Student: The target is LolD, the ATP-binding protein of the lipoprotein-releasing system in Gammaproteobacteria. What is the site like?

Tutor: It spans helices and loops, mixing nonpolar and charged side chains.

Student: Here is the target: MSNLIECRNLCKTYRDGLFDVQVLKGISFAMKRGEMISIIGASGSGKSTFLHILGTLDEASSGKIHFLNRDMMKLTSNEQAKIRNQHLGFIYQFHHLLIDFSILENVAMPLLISGMKVSQAKKEAKILLDKIGLNCCANKKPSQLSGGERQRVAIARALVNKPDLVLADEPTGNLDQSTALVIYDLIFELNKESDTAFLLVTHDAELASKMDQQFKMQDGLLIC

And the starting nanobody: EVQLQESGGGLVQAGGSLRLSCAASGSISNYLLGGWYRQAPGKQREVVAVIKDSGLTDYVDSVKGRFTISRDNAKNTVYLQMNSLKPEDTAVYYCNVFWDGPEWSVEWGKGTLVTVSS

The predicted pose of the binder on its target:
Amino acid sequence: MSNLIECRNLCKTYRDGLFDVQVLKGISFAMKRGEMISIIGASGSGKSTFLHILGTLDEASSGKIHFLNRDMMKLTSNEQAKIRNQHLGFIYQFHHLLIDFSILENVAMPLLISGMKVSQAKKEAKILLDKIGLNCCANKKPSQLSGGERQRVAIARALVNKPDLVLADEPTGNLDQSTALVIYDLIFELNKESDTAFLLVTHDAELASKMDQQFKMQDGLLIC
Amino acid sequence: EVQLQESGGGLVQAGGSLRLSCAASGSISNYLLGGWYRQAPGKQREVVAVIKDSGLTDYVDSVKGRFTISRDNAKNTVYLQMNSLKPEDTAVYYCNVFWDGPEWSVEWGKGTLVTVSS
């Protein structure tokens, strides 16, 4: 089986008081190792919901998901948590760095959770911080960094555990254009170095055009 | 929400022992990682010890062999046993726990002061 992740007829319905809102209306999708794929769509089209369901951060209402040849719908909560920690990386529009931890601790945390010794986790995090140009900031807290710097830290955190797939939800949506270009260049560089697959959701059509494949999400459906 | 409260700090002479407790207001059986951290005057907070959901532990080199982290899920409490205390162990000690979710959730205690006199 050559696909890294595959889903079939993925649907999602939310209960909003007395009303059901169907956000995903039957999505089929597949992705290979090392691919960079974008999904574009308007706010409310379902792209973030789709990304979160693929990442086991939310549950599908129906359909099937296979990741690393495993049926993701059959995993226990503990097994899902291990998959998220060991095999998935997440980049959010609003970095979600742990505000009370240093930059070094933020990047090291996925390694600590996976069971790596403190000294080794810090060492590996420092190497990655150097690669992204922030080794001098290792002891700073997120509040001491610019928005672009915080986003670079979030990217490092997403990649430190060497995941098979990174899921990025509007990774530059809160950044100015020049900073956004720096972030995208970093993502492309890291993809080439690690052969990590990247699935990015965005409303920026020009950025989406630079990926290996691009899809459009409209009204809970993927269209080409 | 789970709240954490540290206790067991105080003044102790060098070579002495203290046991810190971190009581949670709710269950901690589902946490991914628990930890003790310390902040000495004028210094940055540093990790001291961690304990995983599996029970696997690790320590910073300066406390290995002297400090032991443990947990009691029935009492919803994480402990730090500190033996052979040195003046350089003087700090405010904080506990935390992490839970899994859409984002990691972290809760901190308010800290407990440990003073080690020579």

Tutor: Numbering is sequential along each chain, not by antibody convention. All structures and binding effects here come from computation, not measurement. Each trial mutates the template, the best design so far.

Student: Binder Phe98, in CDR3, rests against target Leu98, Phe101 and Met109. Is phenylalanine 98 to arginine an upgrade?

Tutor: No, a predicted downgrade, with no reliable placement. This nonpolar patch probably resists burying a charge.

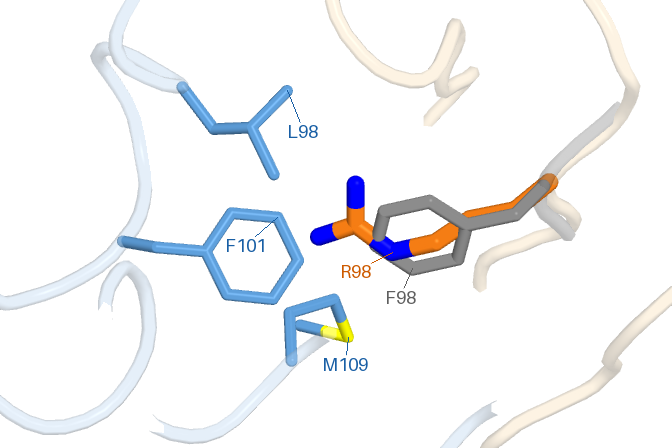
Phenylalanine 98 to arginine, overlaid on the template's pose, with the old side chain gray, the new orange, and target Leu98, Phe101 and Met109 blue. Throughout, dashed lines are the polar contacts of just the one model drawn; a bond that most other predictions lack is treated as absent in the text.

Student: CDR3's Trp104 touches target Met109, Pro110 and Ile113. Which way does affinity move with tryptophan 104 to leucine?

Tutor: Predicted affinity stays about level, so the template stands. Leucine keeps only the target Ile113 contact, suggesting a smaller nonpolar residue can suffice.

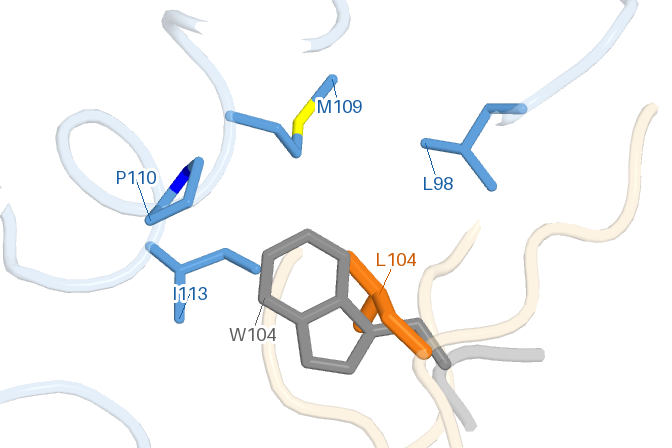
Tryptophan 104 to leucine, beside target Met109, Pro110 and Ile113.

Student: CDR1's Leu33 also meets target Ile113. Is leucine 33 to isoleucine deleterious to binding?

Tutor: Yes, it is predicted to be, and its contacts are uncertain. Both residues are nonpolar, so shape probably matters.

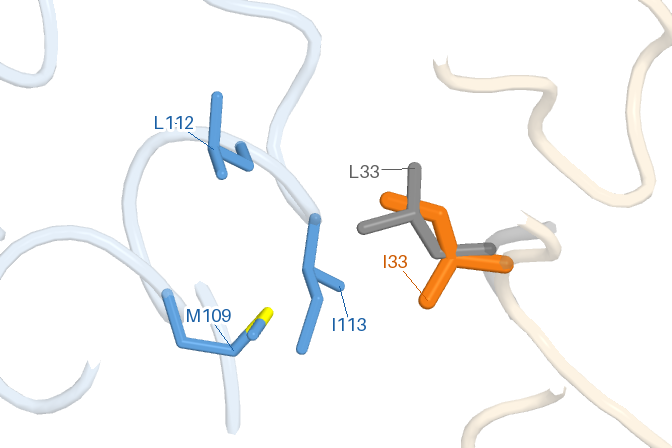
Leucine 33 to isoleucine, beside target Met109, Leu112 and Ile113.

Student: Back at binder Phe98, against target Leu98, Phe101 and Met109, is phenylalanine 98 to tyrosine an improvement or a regression?

Tutor: A computed regression, without a dependable structure. The added hydroxyl may be unwelcome among those nonpolar neighbors.

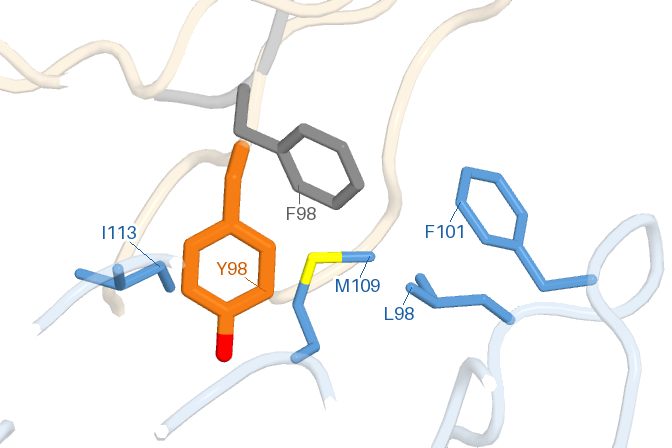
Phenylalanine 98 to tyrosine, beside target Leu98, Phe101 and Met109.

Student: Binder Trp104 still covers target Met109, Pro110 and Ile113. Is tryptophan 104 to phenylalanine an upgrade?

Tutor: No, a modelled downgrade. No trustworthy arrangement emerges, so contacts cannot explain why leucine is tolerated and phenylalanine is not.

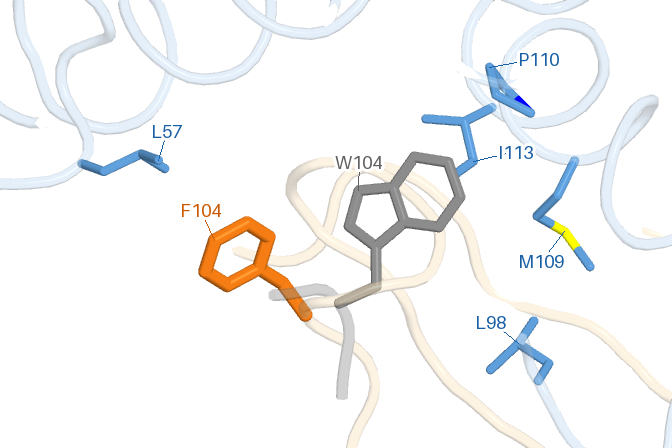
Tryptophan 104 to phenylalanine, beside target Met109, Pro110 and Ile113.

Student: CDR3's Glu103 touches and hydrogen-bonds to target His96. Where does affinity go with glutamate 103 to glutamine?

Tutor: Upward in the prediction, making this the template. Glutamine keeps both interactions, while binder Asp100 reaches target Ala81 and binder Pro102 reaches target Leu57. Removing the charge may let the loop settle closer.

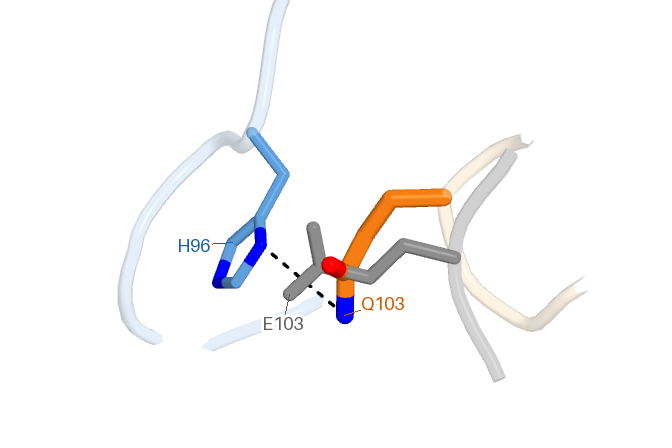
Glutamate 103 to glutamine, beside target His96.

Student: CDR2's Leu56 lies against target Gly115. Is leucine 56 to glutamine deleterious?

Tutor: Yes, predicted binding is far worse, with no convincing placement. Polarity may hurt here, but that modest contact hardly explains so large a loss.

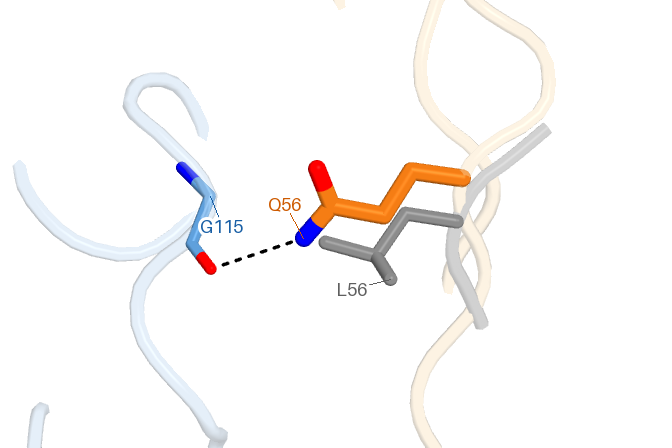
Leucine 56 to glutamine, beside target Gly115.

Student: CDR2's Asp58 touches target Lys117 and Val118, hydrogen-bonding to the latter's backbone. Is aspartate 58 to tyrosine an improvement or a regression?

Tutor: A large predicted regression, leaving the geometry uncertain. A bulky ring probably cannot reproduce aspartate's short reach to the backbone.

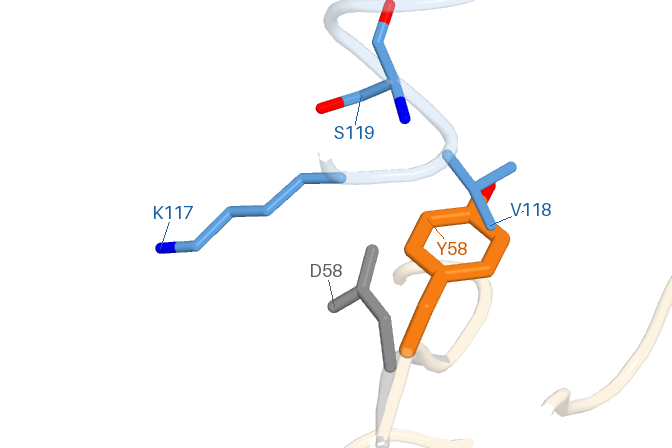
Aspartate 58 to tyrosine, overlaid on the template's pose, beside target Lys117 and Val118.

Student: CDR2's Lys52 contacts target Ile113, Ser114 and Gly115, and hydrogen-bonds to that isoleucine's backbone. Is lysine 52 to valine an upgrade?

Tutor: Yes, a large computed upgrade, and the new template. Valine touches target Ile113 and Gly115 without the hydrogen bond. Binder Asp58 gains a salt bridge to target Lys117, though binder Leu56 and Pro102 leave target Gly115 and Leu57, respectively. A compact, uncharged residue may fit better near the target's lysine.

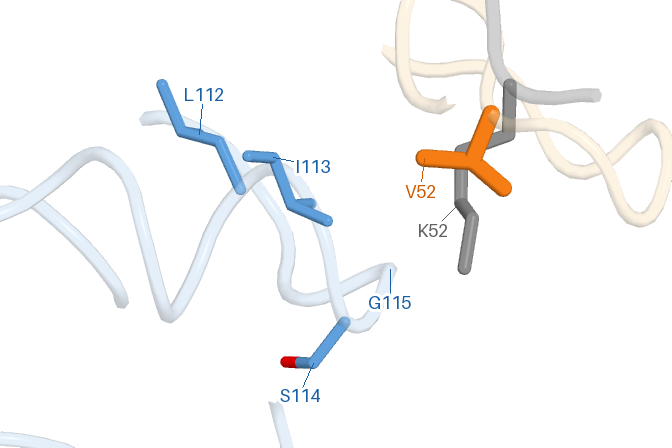
Lysine 52 to valine, beside target Ile113, Ser114 and Gly115.

Student: CDR3's Gly101 only grazes target Leu57. Which way does affinity move with glycine 101 to leucine?

Tutor: Upward, as modelled, so leucine joins the template. It rests against target Leu57 and Arg84, probably filling unused space. Binder Phe98 trades target Phe101 for Ile113, and binder Trp104 reaches target Arg157. Binder Trp108 gains a hydrogen bond to target Asp100, while binder Pro102 loses its bond to target Tyr92.

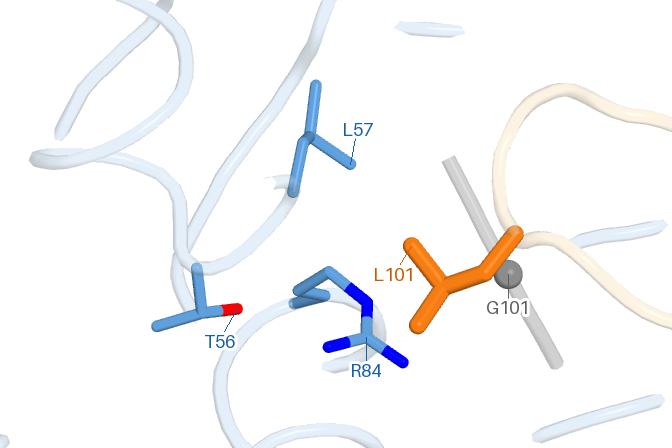
Glycine 101 to leucine, beside target Thr56, Leu57 and Arg84.

Student: Binder Leu33 now touches target Leu112 and Ile113. Is leucine 33 to proline deleterious?

Tutor: Yes, severely so in the prediction. Proline keeps target Ile113 but loses Leu112, and among other shifts binder Trp104 leaves target Met109. Proline probably lacks leucine's reach and may distort CDR1.

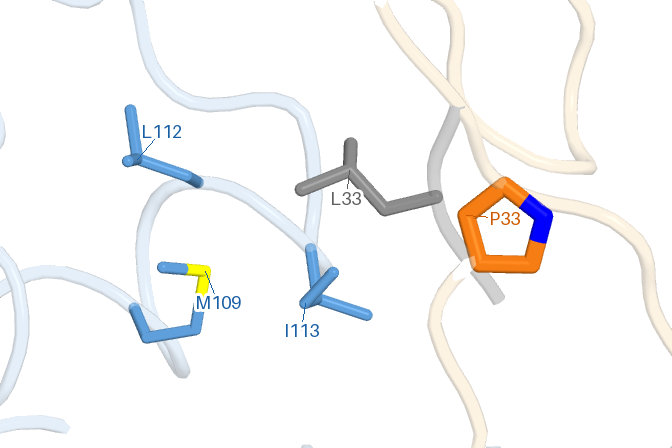
Leucine 33 to proline, beside target Met109, Leu112 and Ile113.

Student: With that leucine still against target Leu112 and Ile113, is leucine 33 to glutamine an improvement or a regression?

Tutor: A large computed regression. Glutamine merely brushes those residues, binder Gln103 loses its hydrogen bond to target His96, and binder Trp104 leaves target Arg157. A polar amide seems poorly matched to this greasy surface.

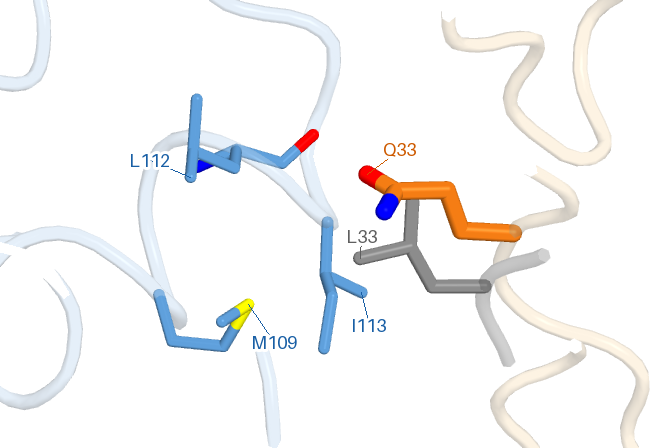
Leucine 33 to glutamine, beside target Met109, Leu112 and Ile113.

Student: CDR1's Leu32 leans on target Ile113. Is leucine 32 to phenylalanine an upgrade?

Tutor: No, a predicted downgrade. The ring keeps target Ile113 and adds Ala81, and hydrogen bonds appear elsewhere, so the contacts do not explain the loss.

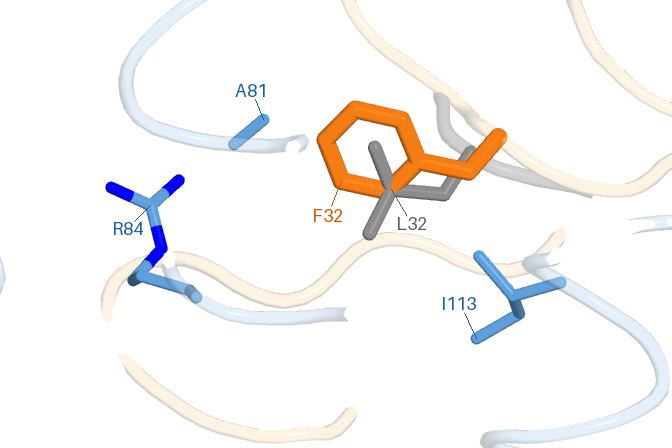
Leucine 32 to phenylalanine, beside target Ala81, Arg84 and Ile113.

Student: Binder Asp58 still touches target Lys117 and Val118, with its hydrogen bond to the latter's backbone. Where does affinity go with aspartate 58 to glutamate?

Tutor: Sharply downward, as computed. Glutamate touches target Lys117 but loses Val118 and the hydrogen bond, and CDR3 contacts shift too. The charge is unchanged, so extra length is the likely problem.

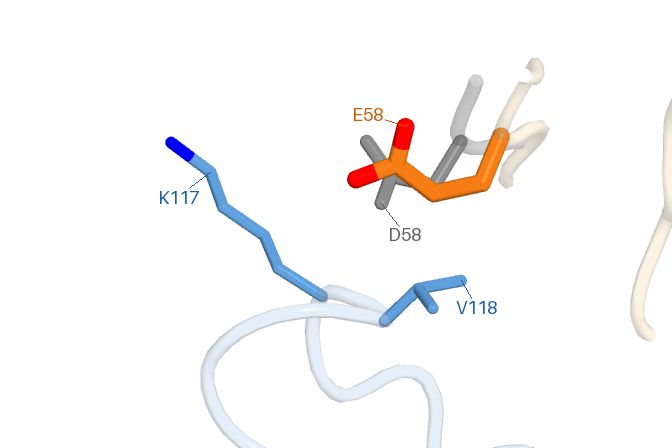
Aspartate 58 to glutamate, beside target Lys117 and Val118.

Student: Binder Phe98 now contacts target Leu98, Met109 and Ile113. Is phenylalanine 98 to valine deleterious?

Tutor: No, it is predicted to be advantageous, and enters the template. Valine meets target Phe101 and Met109. Binder Gln103 and Trp104 reach target Tyr92, although the glutamine loses its hydrogen bond to target His96. A smaller residue that stays nonpolar may give CDR3 room to settle.

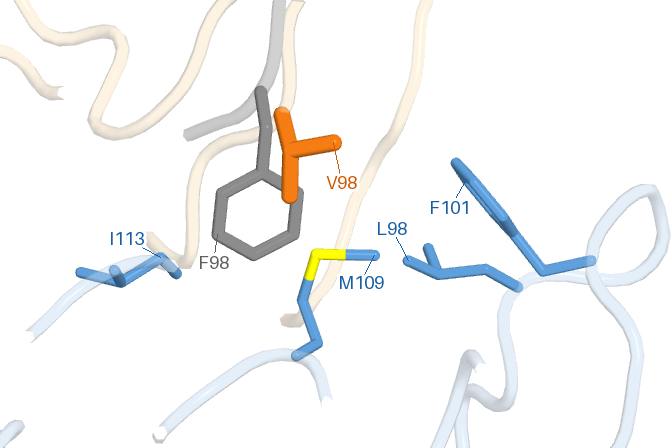
Phenylalanine 98 to valine, beside target Leu98, Phe101, Met109 and Ile113.

Student: Which design is best overall?

Tutor: This one: EVQLQESGGGLVQAGGSLRLSCAASGSISNYLLGGWYRQAPGKQREVVAVIVDSGLTDYVDSVKGRFTISRDNAKNTVYLQMNSLKPEDTAVYYCNVVWDLPQWSVEWGKGTLVTVSS

It carries lysine 52 to valine, phenylalanine 98 to valine, glycine 101 to leucine and glutamate 103 to glutamine. Its predicted binding is far better than the starting design's, with a confidently modelled interface.

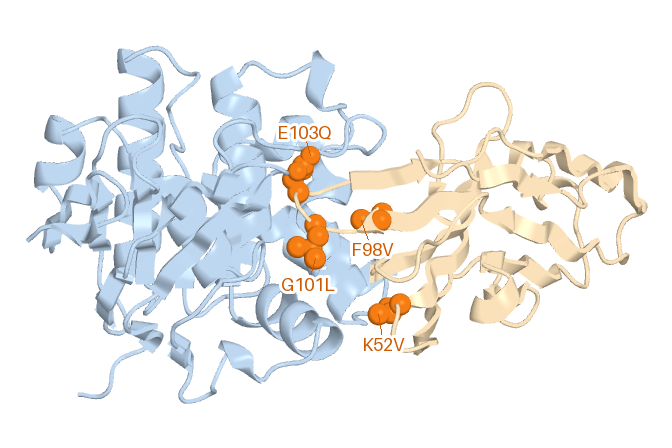
The final complex, with the target pale blue, the binder pale orange and mutated side chains as orange spheres.

Student: So what does this target want from a binder?

Tutor: The predictions favor nonpolar coverage of the target's Met109 to Ile113 stretch, using leucines at binder positions 32 and 33, compact valines at 52 and 98, and tryptophan at 104, where leucine performs about equally in the starting design. Binder Tyr37, Val106 and Trp108 cover target Phe101, though no trial tests them.

Around that core, they favor binder Leu101 against target Leu57 and Arg84, neutral binder Gln103 beside target His96, and short binder Asp58 bonding to the backbone of target Val118.

On the binder, they disfavor charge or a hydroxyl at 98, phenylalanine at 32 or 104, glutamine at 56, longer side chains at 58, and changes of shape or polarity at 33.